Q: How does a nanobody hold a site where hydrophobic side chains lie across a sheet, interrupted by a histidine and bordered by arginines and exposed backbone? That is the problem posed by this ubiquitin-like protein from a bilaterian animal.

The target is: MSSSVPADMINLRLILVSGKTKEFLYSPNDSAADIAKHVYDNWPMDWEEEQVSSPNILRLIYQGRFLHGNVTLGALKLPLGKTTVMHLVARETLPEPNSQGQRNREKTGESNCCVIL

The starting nanobody is: QVQLQESGGGLVQPGGSLRLSCAASGSISGFEFVGWYRQPPGKQREWVATIGRGSGEFYADSVKGRFAISRDNAKNTVYLQMNDLKPEDTAVYYCNAFDDYGLSWGQGTQVTVSS

Predicted complex (target, then binder):
Amino acid sequence: MSSSVPADMINLRLILVSGKTKEFLYSPNDSAADIAKHVYDNWPMDWEEEQVSSPNILRLIYQGRFLHGNVTLGALKLPLGKTTVMHLVARETLPEPNSQGQRNREKTGESNCCVIL
Amino acid sequence: QVQLQESGGGLVQPGGSLRLSCAASGSISGFEFVGWYRQPPGKQREWVATIGRGSGEFYADSVKGRFAISRDNAKNTVYLQMNDLKPEDTAVYYCNAFDDYGLSWGQGTQVTVSS
């Protein structure tokens, strides 16, 4: 798997807060929520210390922003047959998508309730 | 809430070096990730490097071996040492942090590599 990326797939290299990484293959039709569920269901053995209680708290960060759960890899126009890096974190809610309440930092919104890996 | 301010950008010849700084308004010891991103002229922003709370360092393939990310918790500052700079490294460089309050961005610093 890691030695070749099918020309019609996207290889995601996920980086955890702990510094661990793992690669997974997805199609352009897979959404951020689909990926979170798949990673949860196929949790790597060497990630035991980072195990979470639910796929619903797994979040992807791409290009420094949280991905909304219904965003597909195809909508991001990721290159097929190539590896893309994303960060995977645990967080109970995503930031709200409006600019109201933006202060001195990027505010696509986050809740005050967080689960830290 | 954390504010981030980049500095250290400038004009440099190919093969040269620059050190970027990202100063935080508060403690960086709690940051889950701190990273550098860049936006080349006319292109989308792209990931450059990340340092995690566990001190793991990660680099985009295009900068491995030339760039080094580090941090100084006592100074609340994250650094990007850029060596052997190439024209394709020309971009606005942004720092970004993920902490308990979410994602924060700096305003950016321009790096221009040109003869």

A: It has to cover the greasy surface while leaving polar groups with partners or water. All structures and outcomes here are computed, not measured. Numbering runs sequentially along each chain, with no antibody scheme. Mutations are always in the binder, and each variant is built on and compared with the baseline, the best design so far.

Q: Binder E32 rests on target V17, F58 covers target I15, G19 and T21, and G102 has no steady contact. Does E32L/F58R/G102E help, hurt or make no difference?

A: It is predicted to hurt. L32 and R58 keep those contacts, R58 hydrogen-bonds to the G19 backbone, and E102 reaches target Q100 and G101. But the pose shifts, and binder F33 trades target I15 and L16 for I61. The disturbed packing may outweigh the new bonds.

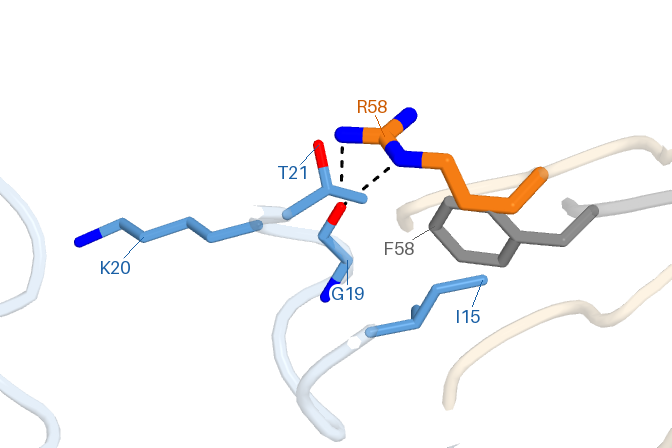
F58R beside target I15, G19, K20 and T21, with the old side chain gray, the new one orange and the target's residues blue. Here and below, any dashes link polar atoms that lie close in one sampled model; the discussion ignores those that don't recur across predictions.

Q: Would F58R alone, replacing that CDR2 ring over target I15, G19 and T21, strengthen the grip?

A: No, the predicted grip is far weaker, and no reliable pose emerges. With nothing else changed, a flexible, charged arginine probably cannot replace the ring's hydrophobic cover.

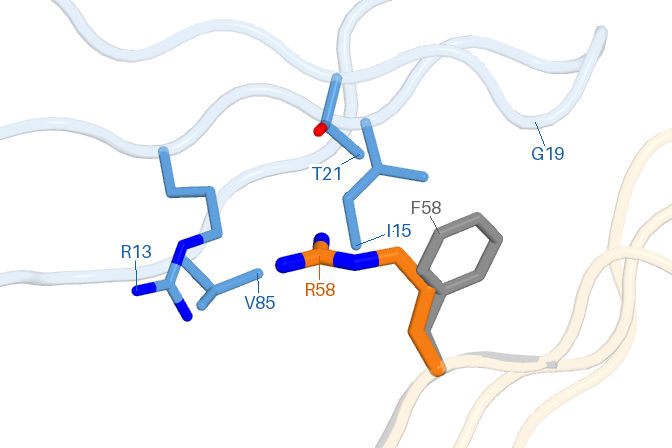
F58R laid onto the baseline pose, near target I15, G19 and T21.

Q: Is E32L/Y101E/G102E likely to hurt the interaction? E32 touches target V17, while the two CDR3 residues touch nothing steadily.

A: No, the predicted interaction stays about the same, and the baseline stands. In a shifted pose, L32 still meets V17, the E101 backbone bonds to target R91, and E102 stays free. The added charges seem tolerated because they lie outside the packed center.

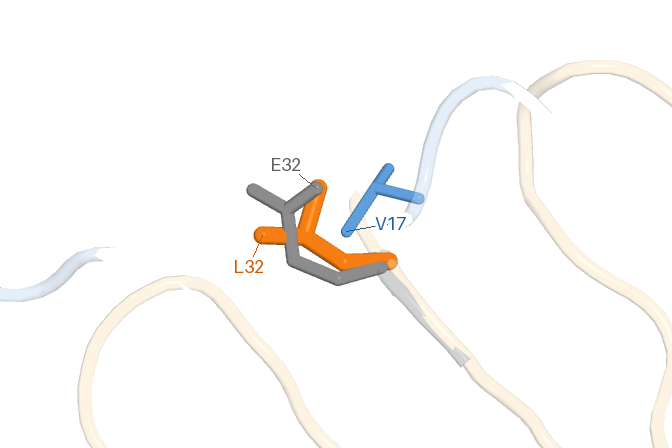
E32L near target V17, with the old binder laid onto the new pose.

Q: Would E32M/F98Y mature affinity? E32 sits on target V17, and F98 in CDR3 lies against target I61, F66, V89 and R91.

A: No, predicted affinity erodes sharply, and the binder cannot be placed with confidence. Tyrosine's hydroxyl may lack a partner in that largely hydrophobic patch, though the methionine could also contribute.

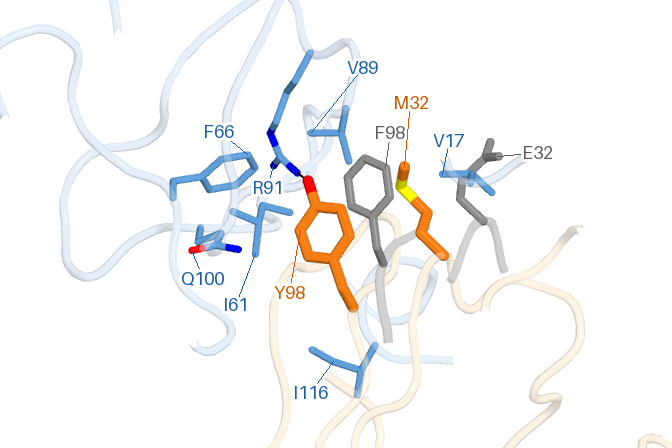
F98Y and E32M with target V17, I61, F66, V89 and R91.

Q: How does E32L/F33Y rate? Next to E32 on target V17, F33 in CDR1 spans target I15, L16, V17, H87 and V89.

A: It hurts badly in the prediction, leaving no dependable pose. Since L32 appears in a neutral variant, suspicion falls on Y33, whose hydroxyl may be costly to bury.

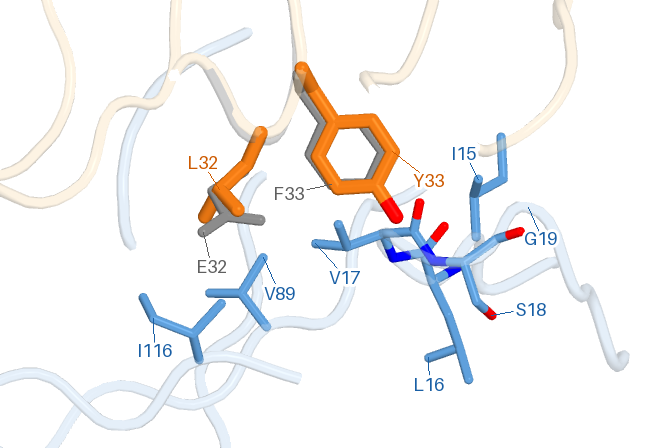
F33Y and E32L laid onto the baseline pose, near target I15, L16, V17 and V89.

Q: L103 in CDR3 leans on target R65 and F66. Would L103K tighten the hold?

A: No, the modelled hold weakens. The pose shifts, and lysine leaves both residues for target N98. A positive charge is probably unwelcome beside R65 and a poor substitute for leucine against F66.

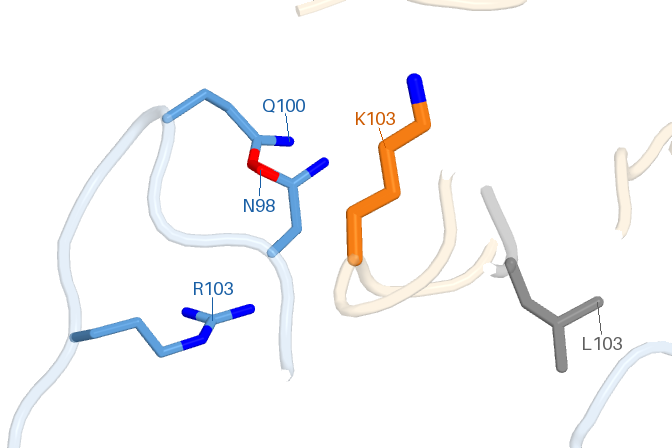
L103K near target N98, Q100 and R103, with the old binder laid onto the new pose.

Q: Is G52Y/F58R/Y101E likely to hurt? G52 in CDR2 and Y101 have no steady contacts, and F58 covers target I15, G19 and T21.

A: No, it should help, by prediction, and it becomes the baseline. Y52 packs against target I15, V17, G19 and H87 and hydrogen-bonds to H87. R58 retains I15 and T21 and bonds to the G19 backbone, while E101 only grazes target P95. The pose shifts, and binder F33 gives up I15, L16 and V89. The new ring plausibly supplies the cover that R58 alone lacks, but no variant isolates it.

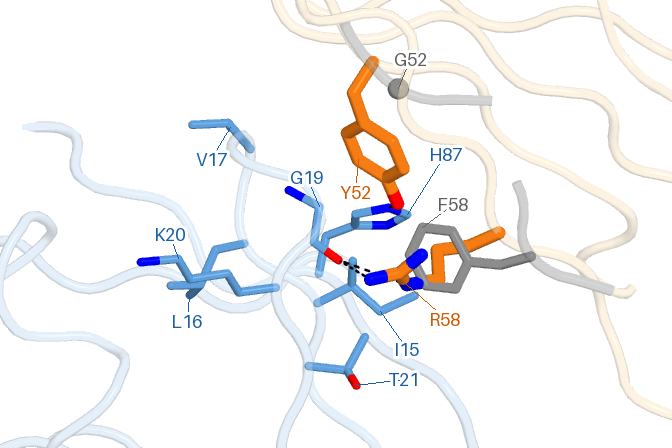
F58R and G52Y with target I15, V17, G19, T21 and H87.

Q: Would Y52D/F98I be an affinity-maturing change? Y52 holds target I15, V17, G19 and H87, and F98 now touches target V17, I61, F66, V89 and R91.

A: No, computed affinity falls steeply. The binder adopts a different pose, with D52 making no steady contact and I98 keeping only I61. Shrinking both rings probably strips too much hydrophobic surface from the interface.

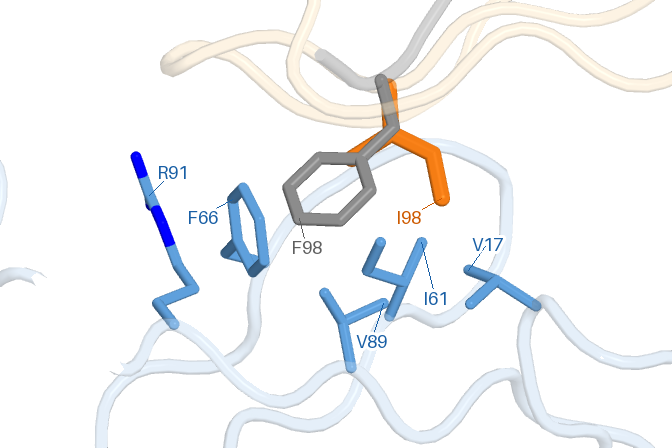
F98I with target V17, I61, F66, V89 and R91.

Q: What is the verdict on E32L/R58E/G102E? E32 meets target V17, R58 lies on target I15 and T21 and bonds to G19, and G102 brushes target P95.

A: The prediction is much worse, with no convincing pose. Glutamate cannot donate a hydrogen bond to a backbone carbonyl as arginine can, which may explain it, although three residues change together.

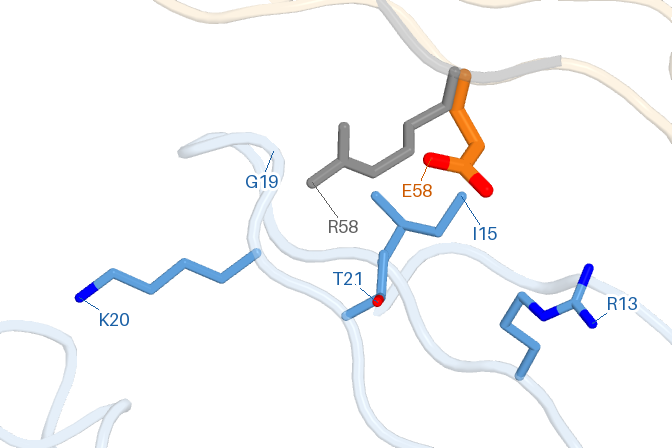
R58E laid onto the baseline pose, near target I15, G19 and T21.

Q: Would F98T/L103F/S104T strengthen the grip? F98 covers target V17, I61, F66, V89 and R91, L103 touches target I61, R65 and F66, and S104 has no steady partner.

A: No, the expected grip is far weaker, and the complex is left undefined. Threonine may be too small and polar for position 98, but its effect cannot be separated from the others.

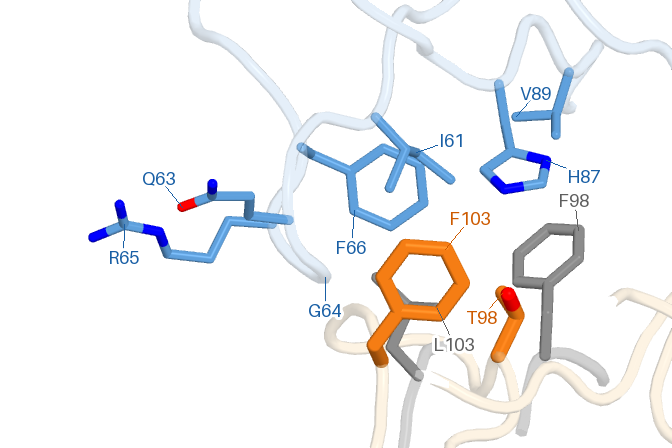
L103F and F98T with target I61, R65, F66 and V89.

Q: F33 is down to target V17 and H87. Is F33M likely to harm the interaction?

A: No, it is predicted to help, and M33 joins the baseline. Methionine keeps both contacts, while binder Y37 loses its bond to the target G64 backbone and F98 loses target I61. The contacts do not explain the gain; perhaps a flexible hydrophobic chain fits better now that Y52 shares this surface.

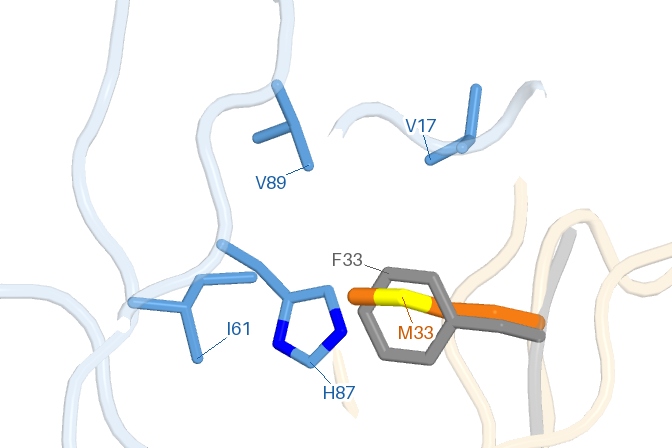
F33M with target V17, I61, H87 and V89.

Q: Would S55R/L103D mature affinity? S55 in CDR2 has no steady contact, and L103 sits on target I61, R65 and F66.

A: No, modelled affinity drops a long way. R55 finds no partner, D103 scarcely reaches F66, and in the shifted pose binder W105 loses a bond to the target G64 backbone. Despite nearby R65, position 103 seems to need hydrophobic packing more than an opposite charge.

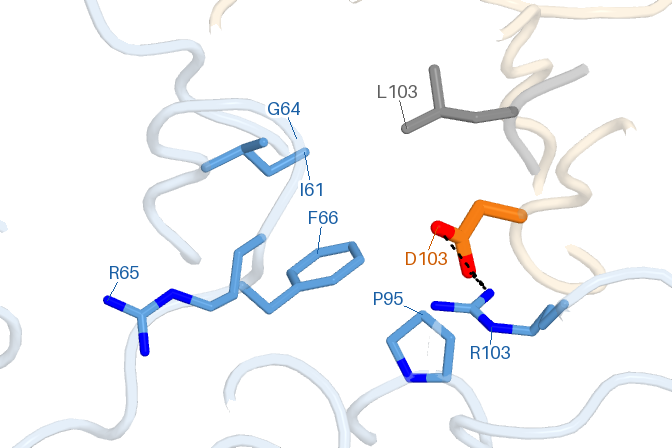
L103D with target I61, G64, R65 and F66.

Q: Is R53F/S55Y/L103M helpful, harmful or neutral? Of the three, only L103 steadily touches the target, at I61, R65 and F66.

A: Very harmful, as computed. F53 and M103 make no steady contact, and Y55 lands on target F66. The pose shifts, separating binder E32 from V17, Y52 from G19 and R58 from T21. The new tyrosine may favor a competing placement at the expense of established contacts.

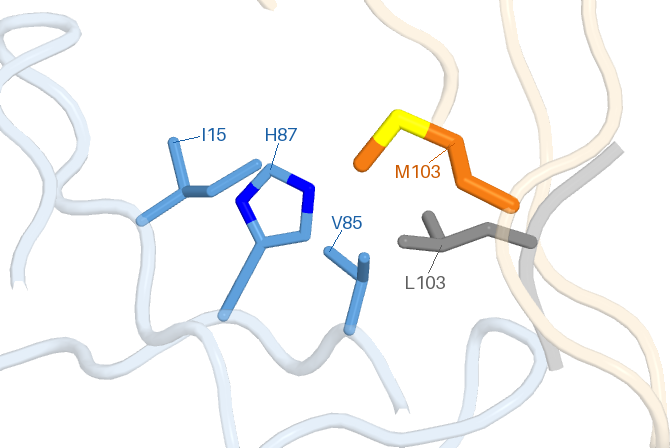
L103M with target I15, V85 and H87, the old binder laid onto the new pose.

Q: Would M33Y/F98L/D100E improve the hold? M33 touches target V17 and H87, F98 touches target V17, F66, V89 and R91, and D100 grazes R91.

A: No, the predicted hold is much weaker, with no trustworthy pose. Both variants containing Y33 behave this way, which points toward the tyrosine and says little about the other two mutations.

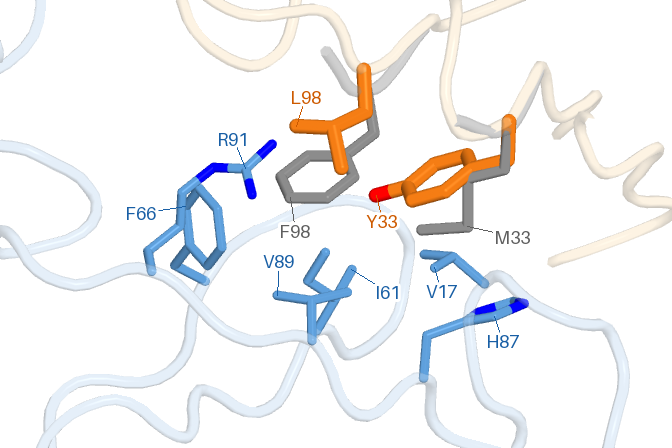
F98L and M33Y laid onto the baseline pose, near target V17, F66, H87, V89 and R91.

Q: Is M33Q, at that same spot against target V17 and H87, likely to hurt?

A: Yes, the prediction is a severe loss, and no clear pose remains. Glutamine is about as long as methionine, so the likely cause is polarity: its amide would give up water without finding adequate partners.

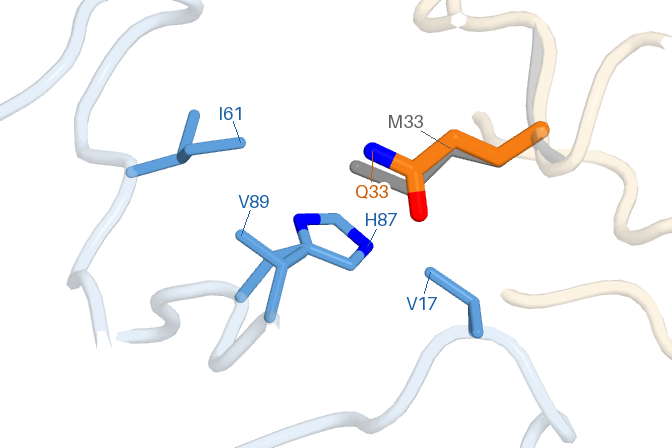
M33Q laid onto the baseline pose, near target V17, I61, H87 and V89.

Q: Does E32L/L103F count as affinity maturation? E32 touches target V17 and now forms a salt bridge with target R91, while L103 meets target I61, R65 and F66.

A: No, predicted affinity erodes. L32 cannot form the bridge and only skims V17. F103 adds target G64, but binder W105 loses its bond there, and M33 and F98 lose V17. Either the missing bridge or crowding by the ring could be responsible.

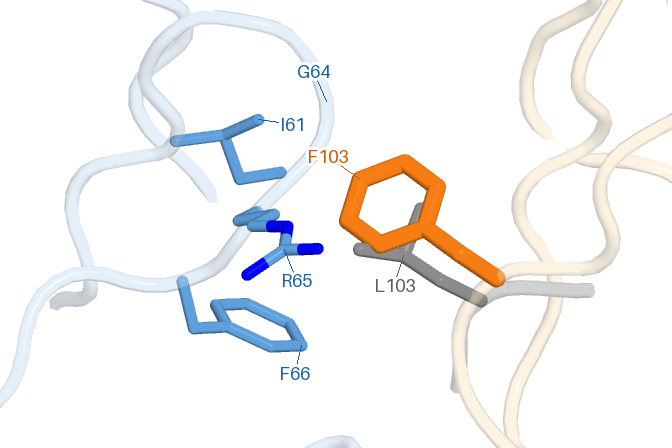
L103F with target I61, G64, R65 and F66.

Q: How would you rate F98L/L103I? F98 lies on target V17, F66, V89 and R91, and L103 on target I61, R65 and F66.

A: It is predicted to help, and both mutations enter the baseline. L98 keeps F66 and V89, and I103 keeps I61 and F66. Binder R58 gains packing on target G19, although M33 loses V17 and W105 loses its G64 bond. With contacts mostly trimmed, the reason is uncertain; the two aliphatic chains may simply fit around F66 better as a pair.

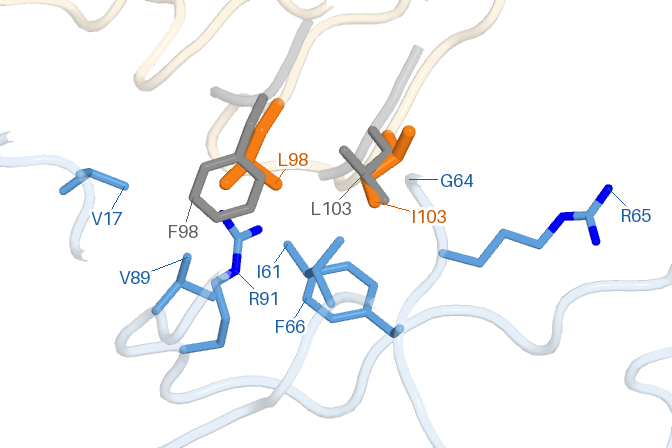
F98L and L103I with target I61, R65, F66, V89 and R91.

Q: Would M33L/Y52W/R58A strengthen binding? M33 rests on target H87, Y52 covers target I15, V17 and G19 and bonds to H87, and R58 covers target I15 and T21 and bonds to G19.

A: No, modelled binding is far weaker. In a shifted pose, L33 barely reaches target I61 and V89, W52 packs on I15, L16, V17 and H87 without the hydrogen bond, and A58 keeps only I15. Binder T50 picks up a bond to H87, but L98 loses V89 and I103 loses I61. Extra aromatic bulk apparently cannot offset these losses.

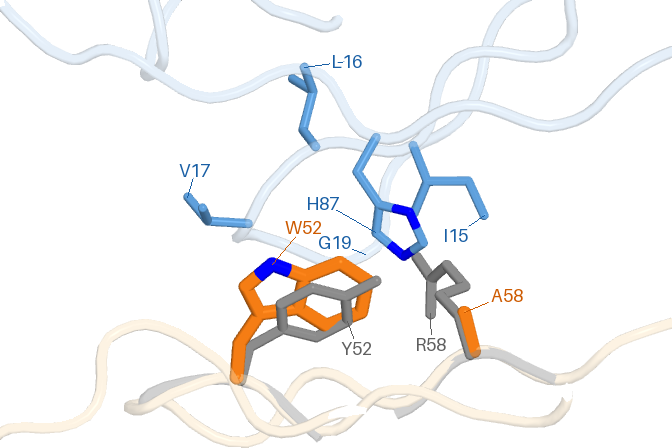
Y52W and R58A near target I15, V17, G19 and H87, with the old binder laid onto the new pose.

Q: Is T50A/D100R likely to hurt? T50 in CDR2 packs against target H87, and the D100 backbone bonds to target R91.

A: Yes, it is expected to hurt. Both new residues barely meet those partners. The pose shifts, costing binder W47 its bond to target Q63 and N96 its bond to target G64. Alanine probably leaves a gap, and arginine may be repelled by R91.

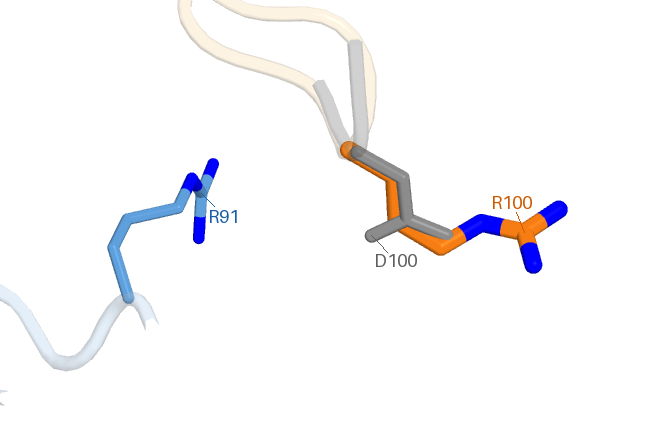
D100R beside target R91.

Q: Which design comes out best overall?

A: The one carrying F33M/G52Y/F58R/F98L/Y101E/L103I. It is predicted to bind far better than the start, with a confidently modelled interface.

Its sequence is: QVQLQESGGGLVQPGGSLRLSCAASGSISGFEMVGWYRQPPGKQREWVATIYRGSGERYADSVKGRFAISRDNAKNTVYLQMNDLKPEDTAVYYCNALDDEGISWGQGTQVTVSS

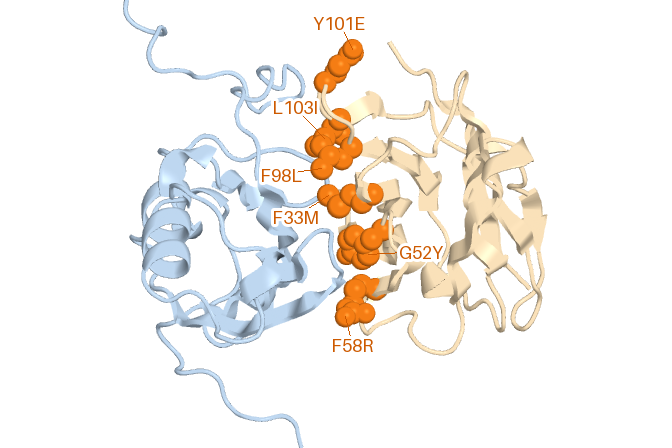
The final complex, with the target pale blue, the binder pale orange and side chains that differ from the start as orange spheres.

Q: What does this target want from a binder?

A: The predictions favor hydrophobic cover with well-placed polar groups. Over target I15, V17, G19, T21 and H87, they favor binder Y52, bonding to H87, together with R58, bonding to the G19 backbone. Binder M33, T50 and framework W47 also pack on H87. Around target I61, F66 and V89, they favor medium-sized aliphatic chains, here L98 and I103.

At the rim, the best model has salt bridges from binder E32 to target R91 and from D61 to target R13. The binder's D99 and D100 backbones also bond to R91, while Y37, N96 and W105 meet the target's Q63–G64 loop.

The predictions disfavor polar side chains at 33, either charge at 103, and arginine at 58 as a lone change. Variants with tyrosine or threonine at 98, aspartate or tryptophan at 52, or glutamate or alanine at 58 also fare badly, though always alongside other mutations. A new contact seems worth having only when the rest of the interface still fits.